Engineer: What surface does this antibody Fv cover on its target, a Bacteroides Fic family protein?

Analyst: A helical stretch rich in arginine and lysine, and a neighboring proline-rich loop flanked by strands. All structures and binding effects here are computed and would need testing by experiment.

Engineer: The target sequence is: MVEKEHLSTTQVENLIAVIGENTYSVTEMMEKLQLNNRRYFTKEYLKIAVTEGQVEPIYPESPNHPRQKYRLTDKGKGLLQ

The starting design, numbered sequentially along each chain, is: VH: QVQLQESGPGLVKPSETLSLTCAVSGYSIEDFEDLGWIRQPPGKGLEWIGSIHSFLLTSYNPSLKSRVTISVDTSKNQFSLKLSSVTAADTAVYYCAGRLFEEPGGDNWGQGTLVTVSS VL: QSVLTQPPSVSAAPGQKVTISCSGSSSSDDDDVFSWYQQLPGTAPKRLIYDDSKRPSGIPDRFSGSKSGTSATLGITGLQTGDEADYYCGTQGYSTPTVFGGGTKLEIK

The predicted pose of the binder on its target:
Amino acid sequence: MVEKEHLSTTQVENLIAVIGENTYSVTEMMEKLQLNNRRYFTKEYLKIAVTEGQVEPIYPESPNHPRQKYRLTDKGKGLLQ
Amino acid sequence: QVQLQESGPGLVKPSETLSLTCAVSGYSIEDFEDLGWIRQPPGKGLEWIGSIHSFLLTSYNPSLKSRVTISVDTSKNQFSLKLSSVTAADTAVYYCAGRLFEEPGGDNWGQGTLVTVSS
Amino acid sequence: QSVLTQPPSVSAAPGQKVTISCSGSSSSDDDDVFSWYQQLPGTAPKRLIYDDSKRPSGIPDRFSGSKSGTSATLGITGLQTGDEADYYCGTQGYSTPTVFGGGTKLEIK
């Protein structure tokens, strides 16, 4: 069990744990979280984590790149475990 | 059923700020994964201005970046373009565009609005 | 990649096939992806192809896209008079935000 009392939401805590030290597409993150709705995932997980500086895109100059992936920032890695 | 519509002054004086708004109807603006602005000088090709992905990841055309701001007002279901210090070279038809989360690879464009920069 | 080159025009008869090229100067290792847009006279552009070769919903399969190295090709089969339009390629990559080609006028004779 992971206690994450300093994260902004439980959903973001789960996203950070799922990503770990990997680099994942939106589809891969959603699969690991067992989510089927891309809009819901983006609004309730990804947007929050990126806004909080915990997750970042690997194509920063082309955010809508169809092959975009995401990874933890140093701040996000600090929240693991 | 989704509609995007540009609005703003059709005539802007040199050195002033071009300001346009794109009104979204038929959907919440939060239903869009991508929102952006593109322009086309009369009789010429397309030039991408900038976009917002997932409501916070902005990207701007490097040639315009020092002069351009794109912003979203979810309470009004609108997003906006500001382009400062305009010259005659900024005369163009301006399009807003967006892509719904439910439309992989798709796009929805406004009809475009001509902005003329002239004294 | 900062410049995409397209032929200024191409022409063909109804029912025929045409290809439109889009050439960049950057390395294929830059993870560039191509898109294609149709602009009918007096209208806003419409995306035909994304991610090199995928069609958005509602785009018929007589429109096809392919990529080879730093170049992309739009193919249109079964040409119709309503296909007379300007066609733009677009690209984006790791360090390159969206860039459009200069456009190709397709004339149907």

What happens with heavy-chain leucine 56 to serine plus light-chain glycine 93 to proline?

Analyst: Predicted affinity is far lower. Leu56 originally rests against target Lys47 and Val50, while Gly93 skirts target His65. Serine removes hydrophobic surface and proline restricts the backbone, but the variant has no reliable pose, so either could be responsible.

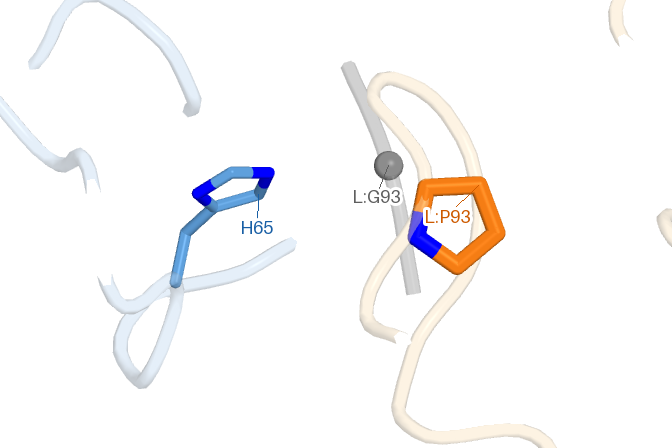
Light-chain glycine 93 to proline near target His65, with old side chains gray, new ones orange and target residues blue. Here and below, any dashes link polar atoms that lie close in one sampled model; the discussion ignores those that don't recur across predictions.

Engineer: And light-chain serine 95 to phenylalanine?

Analyst: It is predicted to be deleterious. Serine grazes target Glu61, and the ring only brushes target Asn64. Heavy-chain Ser59 loses its hydrogen bond to the Glu61 backbone, and light-chain Val33 loses target His65 and Arg67, suggesting that the bulk shifts the binder.

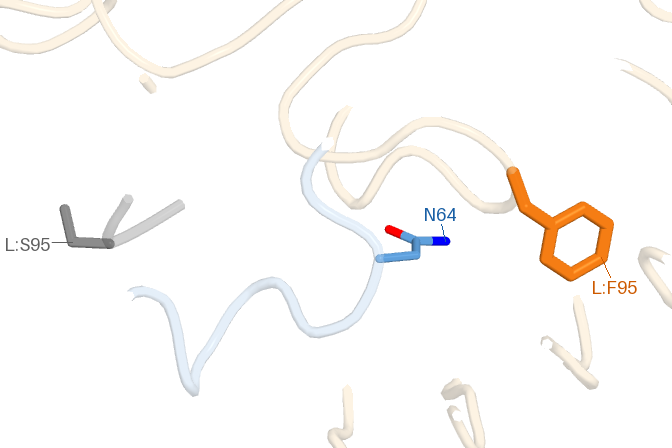
Light-chain serine 95 to phenylalanine near target Asn64, with the old binder laid onto the new pose.

Engineer: Heavy-chain phenylalanine 101 to tyrosine with light-chain threonine 96 to serine?

Analyst: The pair is predicted to be neutral. Either ring lies against target Arg38, Arg39 and Thr42. Ser96 gains a backbone hydrogen bond to target Ser62, without evident net benefit.

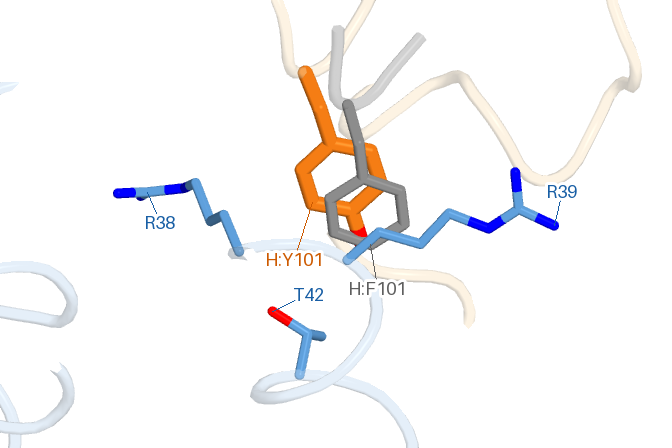
Heavy-chain phenylalanine 101 to tyrosine beside target Arg38, Arg39 and Thr42.

Engineer: What about light-chain glutamine 92 to tyrosine?

Analyst: Predicted affinity decreases. Both residues touch target His65, but tyrosine gives up glutamine's hydrogen bonds to target Ser62 and Asn64. The heavy-chain Ser59 bond goes too. A slim polar side chain seems to fit this loop better.

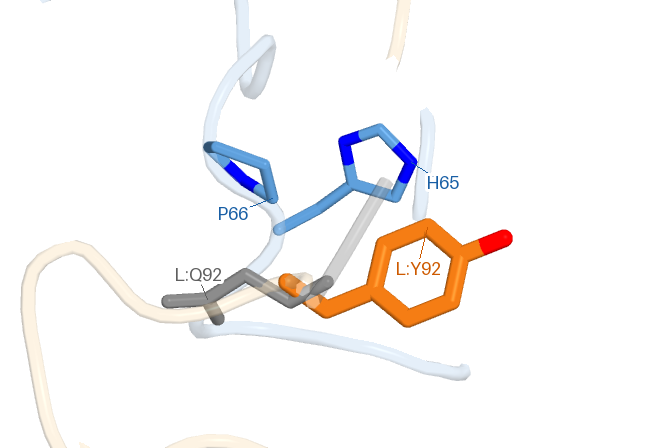
Light-chain glutamine 92 to tyrosine by target His65 and Pro66, with the old binder laid onto the new pose.

Engineer: Light-chain proline 97 to serine?

Analyst: That is predicted to be harmless, with no gain. Both residues sit at the fringe, scarcely reaching target Glu61.

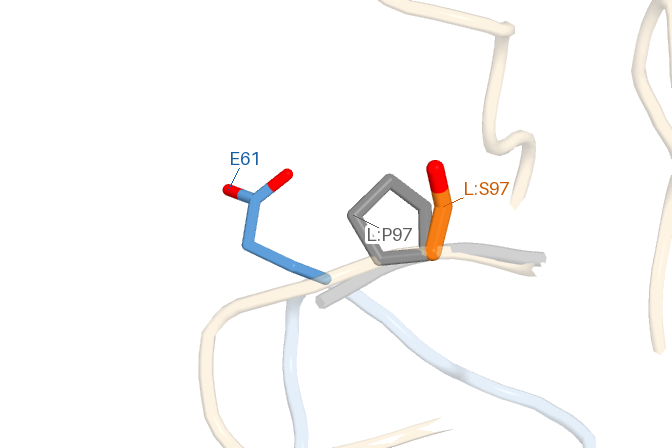
Light-chain proline 97 to serine near target Glu61.

Engineer: How about light-chain aspartate 31 to serine and valine 33 to glutamine?

Analyst: The variant is much less likely to bind, by the model. In the incumbent, Asp31 hydrogen-bonds to target Tyr59 and, through backbone, to His65, while Val33 nestles against target His65, Pro66 and Arg67. Both contacts with the loop change at once, and no dependable pose emerges to separate their effects.

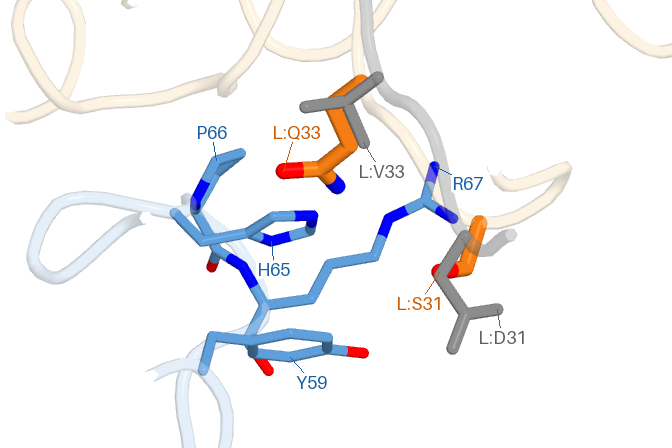
Light-chain aspartate 31 to serine and valine 33 to glutamine, laid onto the earlier pose by target Tyr59, His65, Pro66 and Arg67.

Engineer: Heavy-chain aspartate 34 to serine?

Analyst: Predicted affinity is lower. Aspartate sits against target Asn64, which the shorter serine hardly reaches. Lost reach or lost charge could explain it.

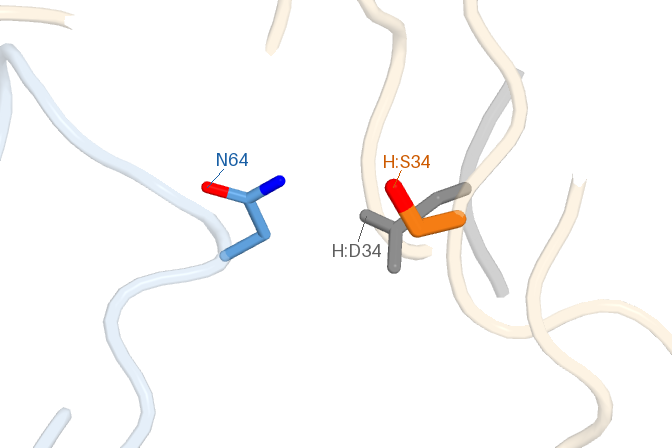
Heavy-chain aspartate 34 to serine beside target Asn64.

Engineer: And heavy-chain aspartate 34 to asparagine?

Analyst: This mutation is predicted to be neutral. Asparagine is similar in size and keeps the contact with target Asn64, so reach probably matters more than charge.

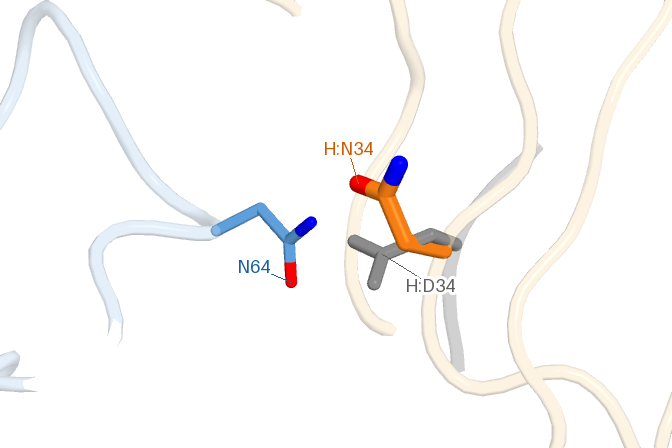
Heavy-chain aspartate 34 to asparagine beside target Asn64.

Engineer: Heavy-chain leucine 57 to tryptophan with light-chain tyrosine 94 to glutamate?

Analyst: Together they are predicted to be harmful. Tryptophan extends leucine's contact with target Pro63 to Val50 and Pro57. Glutamate keeps target Tyr59 but loses Ile58 and Pro60, and heavy-chain Ser59 lets go of target Glu61 and Pro63. Neither mutation can be singled out.

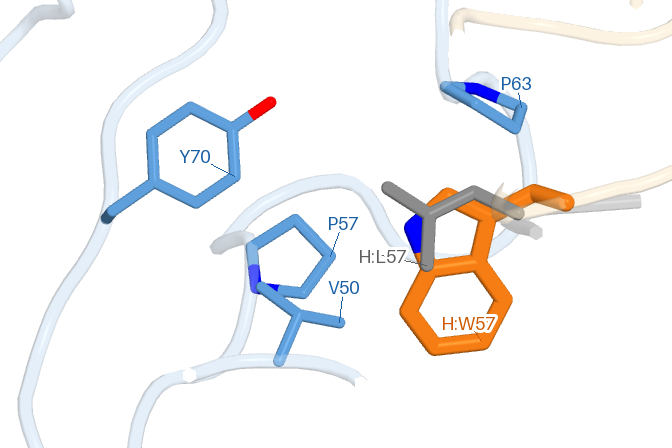
Heavy-chain leucine 57 to tryptophan among target Val50, Pro57, Pro63 and Tyr70.

Engineer: Heavy-chain leucine 57 to valine with light-chain valine 33 to aspartate?

Analyst: Predicted affinity decreases sharply. Valine may fall short of target Pro63, and aspartate puts charge where a hydrophobic group meets target His65, Pro66 and Arg67. Without a trustworthy pose, both explanations remain guesses.

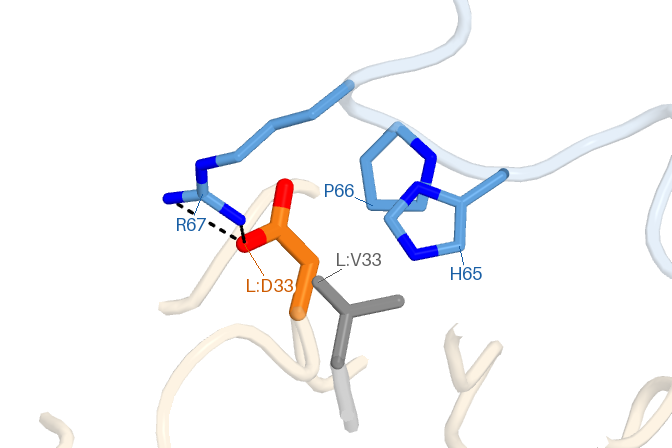
Light-chain valine 33 to aspartate by target His65, Pro66 and Arg67.

Engineer: Light-chain aspartate 52 to asparagine?

Analyst: Predicted affinity is about the same. The salt bridge to target Arg67 dwindles to a glancing contact. Light-chain Asp51 also pairs with that arginine, which may make the second charge dispensable.

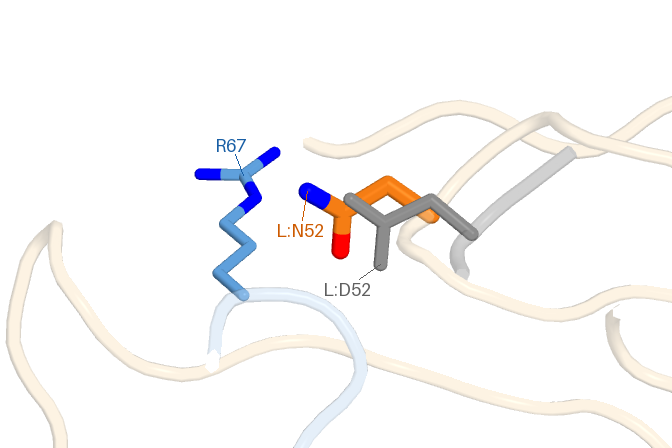
Light-chain aspartate 52 to asparagine near target Arg67.

Engineer: Heavy-chain serine 54 to alanine?

Analyst: It is predicted to be beneficial, and this variant becomes the incumbent. Either residue only skims target Thr42 and Lys47, so the contacts do not explain the gain.

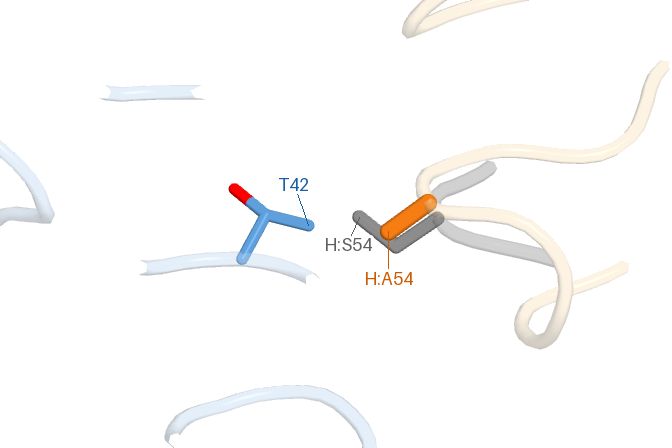
Heavy-chain serine 54 to alanine near target Thr42.

Engineer: On that background, light-chain glutamine 92 to tryptophan?

Analyst: Predicted affinity is far lower. The ring touches target Asn64, His65 and Pro66 but forfeits the hydrogen bond to Asn64. Heavy-chain Ser59 and light-chain Asp31 each lose a hydrogen bond, and light-chain Lys67 nears the like-charged target Arg67. As with tyrosine, bulk appears to unsettle the surrounding contacts.

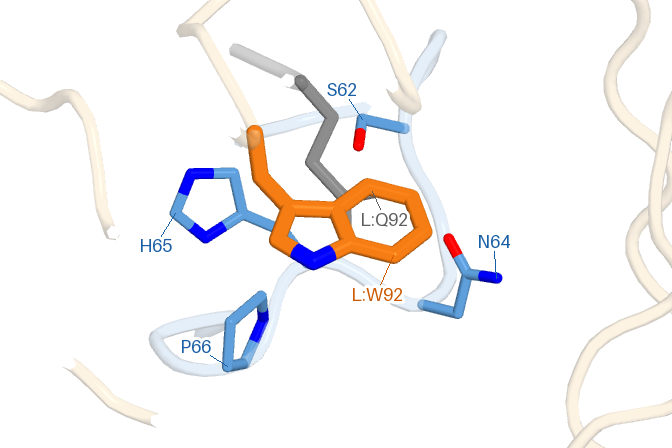
Light-chain glutamine 92 to tryptophan among target Ser62, Asn64, His65 and Pro66.

Engineer: Heavy-chain phenylalanine 55 to leucine?

Analyst: Predicted affinity increases, making this the new incumbent. Phenylalanine rests on target Lys47 alone, whereas leucine also reaches Thr42, Leu46 and Tyr70. The smaller, branched side chain apparently seats better between helix and strand. Heavy-chain Leu57 gains target Val50 and Pro57, and heavy-chain Asp34 hydrogen-bonds to target Asn64. The losses include the salt bridge from heavy-chain Glu30 to target Lys43, and heavy-chain Leu56's contact with Val50.

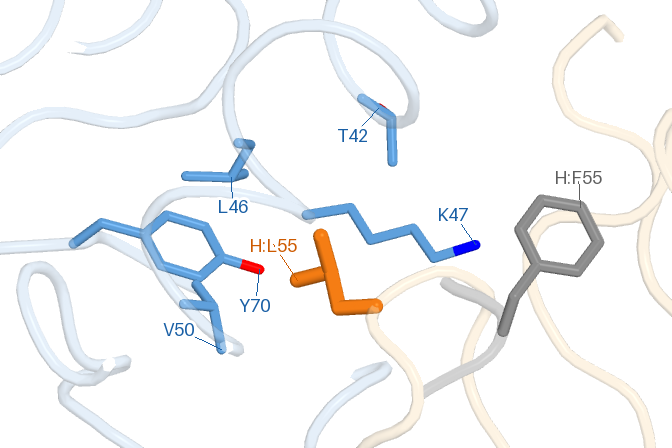
Heavy-chain phenylalanine 55 to leucine among target Thr42, Leu46, Lys47, Val50 and Tyr70, with the old binder laid onto the new pose.

Engineer: Heavy-chain leucine 57 to proline plus arginine 99 to proline?

Analyst: The pair is predicted to be severely deleterious. Leu57 spans target Val50, Pro57 and Pro63 in the incumbent, while Arg99 just grazes target Asn64. Either proline could distort its binding loop, but no credible pose is available to check.

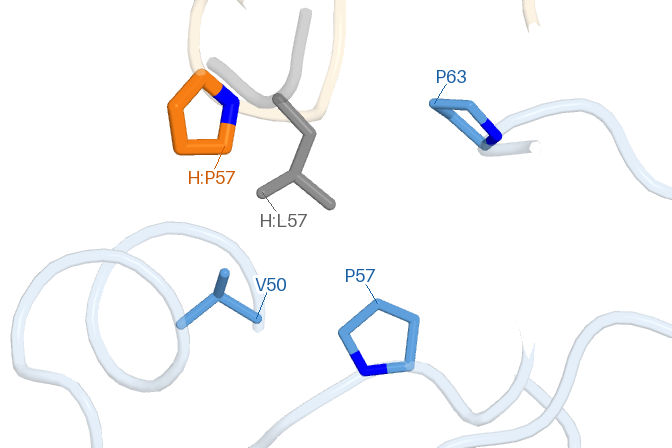
Heavy-chain leucine 57 to proline by target Val50, Pro57 and Pro63.

Engineer: Heavy-chain leucine 56 to tyrosine?

Analyst: That variant is less likely to bind, by the model. Tyrosine keeps the contact with target Lys47, but heavy-chain Leu57 loses target Pro57. The larger ring may nudge its neighbor out of place.

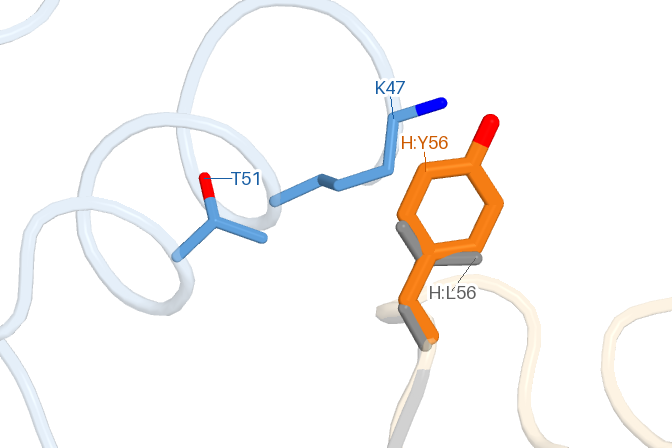
Heavy-chain leucine 56 to tyrosine beside target Lys47 and Thr51.

Engineer: Heavy-chain aspartate 34 to asparagine with light-chain tyrosine 94 to lysine?

Analyst: The combination is predicted to be helpful and becomes the incumbent. Lysine keeps target Tyr59, gives up Ile58 and Pro60, and adds a backbone-to-backbone hydrogen bond with target Glu61. Target Asn64 loses hydrogen bonds from heavy-chain position 34 and light-chain Gln92 but gains one from heavy-chain Arg99. Asparagine alone looks neutral on the earlier background, which hints at lysine, but no variant isolates it.

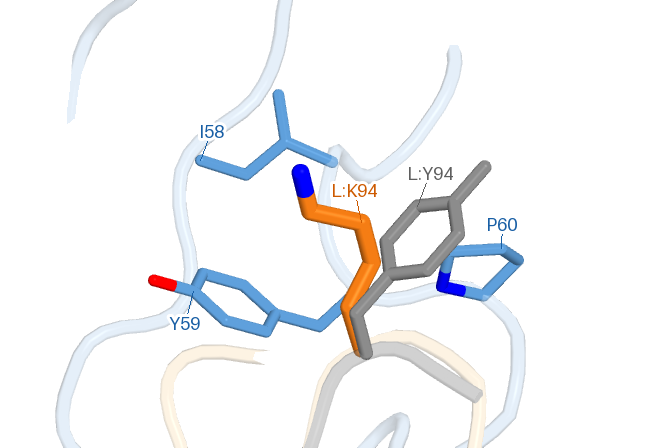
Light-chain tyrosine 94 to lysine beside target Ile58, Tyr59 and Pro60.

Engineer: Which design is best overall?

Analyst: That one, carrying heavy-chain Asn34, Ala54 and Leu55 with light-chain Lys94. Its predicted affinity is far higher than the starting design's, and its modelled interface is confident.

Its sequence is: VH: QVQLQESGPGLVKPSETLSLTCAVSGYSIEDFENLGWIRQPPGKGLEWIGSIHALLLTSYNPSLKSRVTISVDTSKNQFSLKLSSVTAADTAVYYCAGRLFEEPGGDNWGQGTLVTVSS VL: QSVLTQPPSVSAAPGQKVTISCSGSSSSDDDDVFSWYQQLPGTAPKRLIYDDSKRPSGIPDRFSGSKSGTSATLGITGLQTGDEADYYCGTQGKSTPTVFGGGTKLEIK

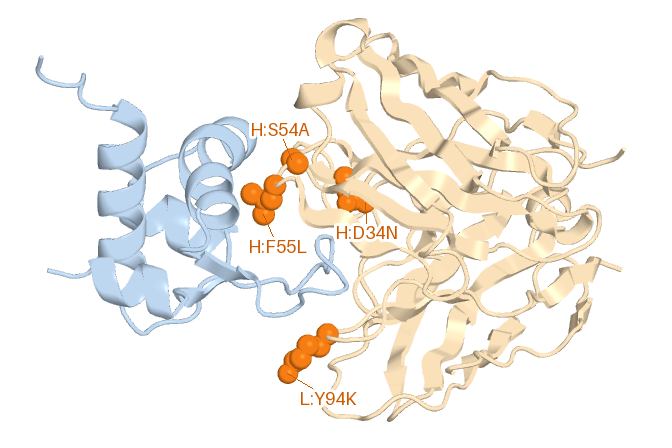
The final complex, with the target pale blue, the binder pale orange and side chains that differ from the start as orange spheres.

Engineer: So what does this target want from a binder?

Analyst: Along the helix, the predictions favor leucines at heavy-chain 55 and 56, against target Thr42, Leu46 and Lys47, with alanine at 54. Heavy-chain Leu57 covers target Val50, Pro57 and Pro63, though it never changes alone. Target Arg38 and Arg39 meet an aromatic ring at heavy-chain 101 and acids at 30, 31 and 33, whose individual worth is untested.

Along the loop, they favor aspartate or asparagine at heavy-chain 34 and glutamine at light-chain 92, both facing target Asn64. The best design also keeps light-chain Asp31 and Val33 against target His65 and an acid beside target Arg67, while heavy-chain Ser59 and light-chain Lys94 bond to the target's Glu61 backbone.

They disfavor aromatic rings at light-chain 92 and 95 or heavy-chain 55 and 56, and serine at heavy-chain 34. New prolines in the binding loops and polar replacements for light-chain Val33 are suspect too, although that evidence comes only from paired mutations.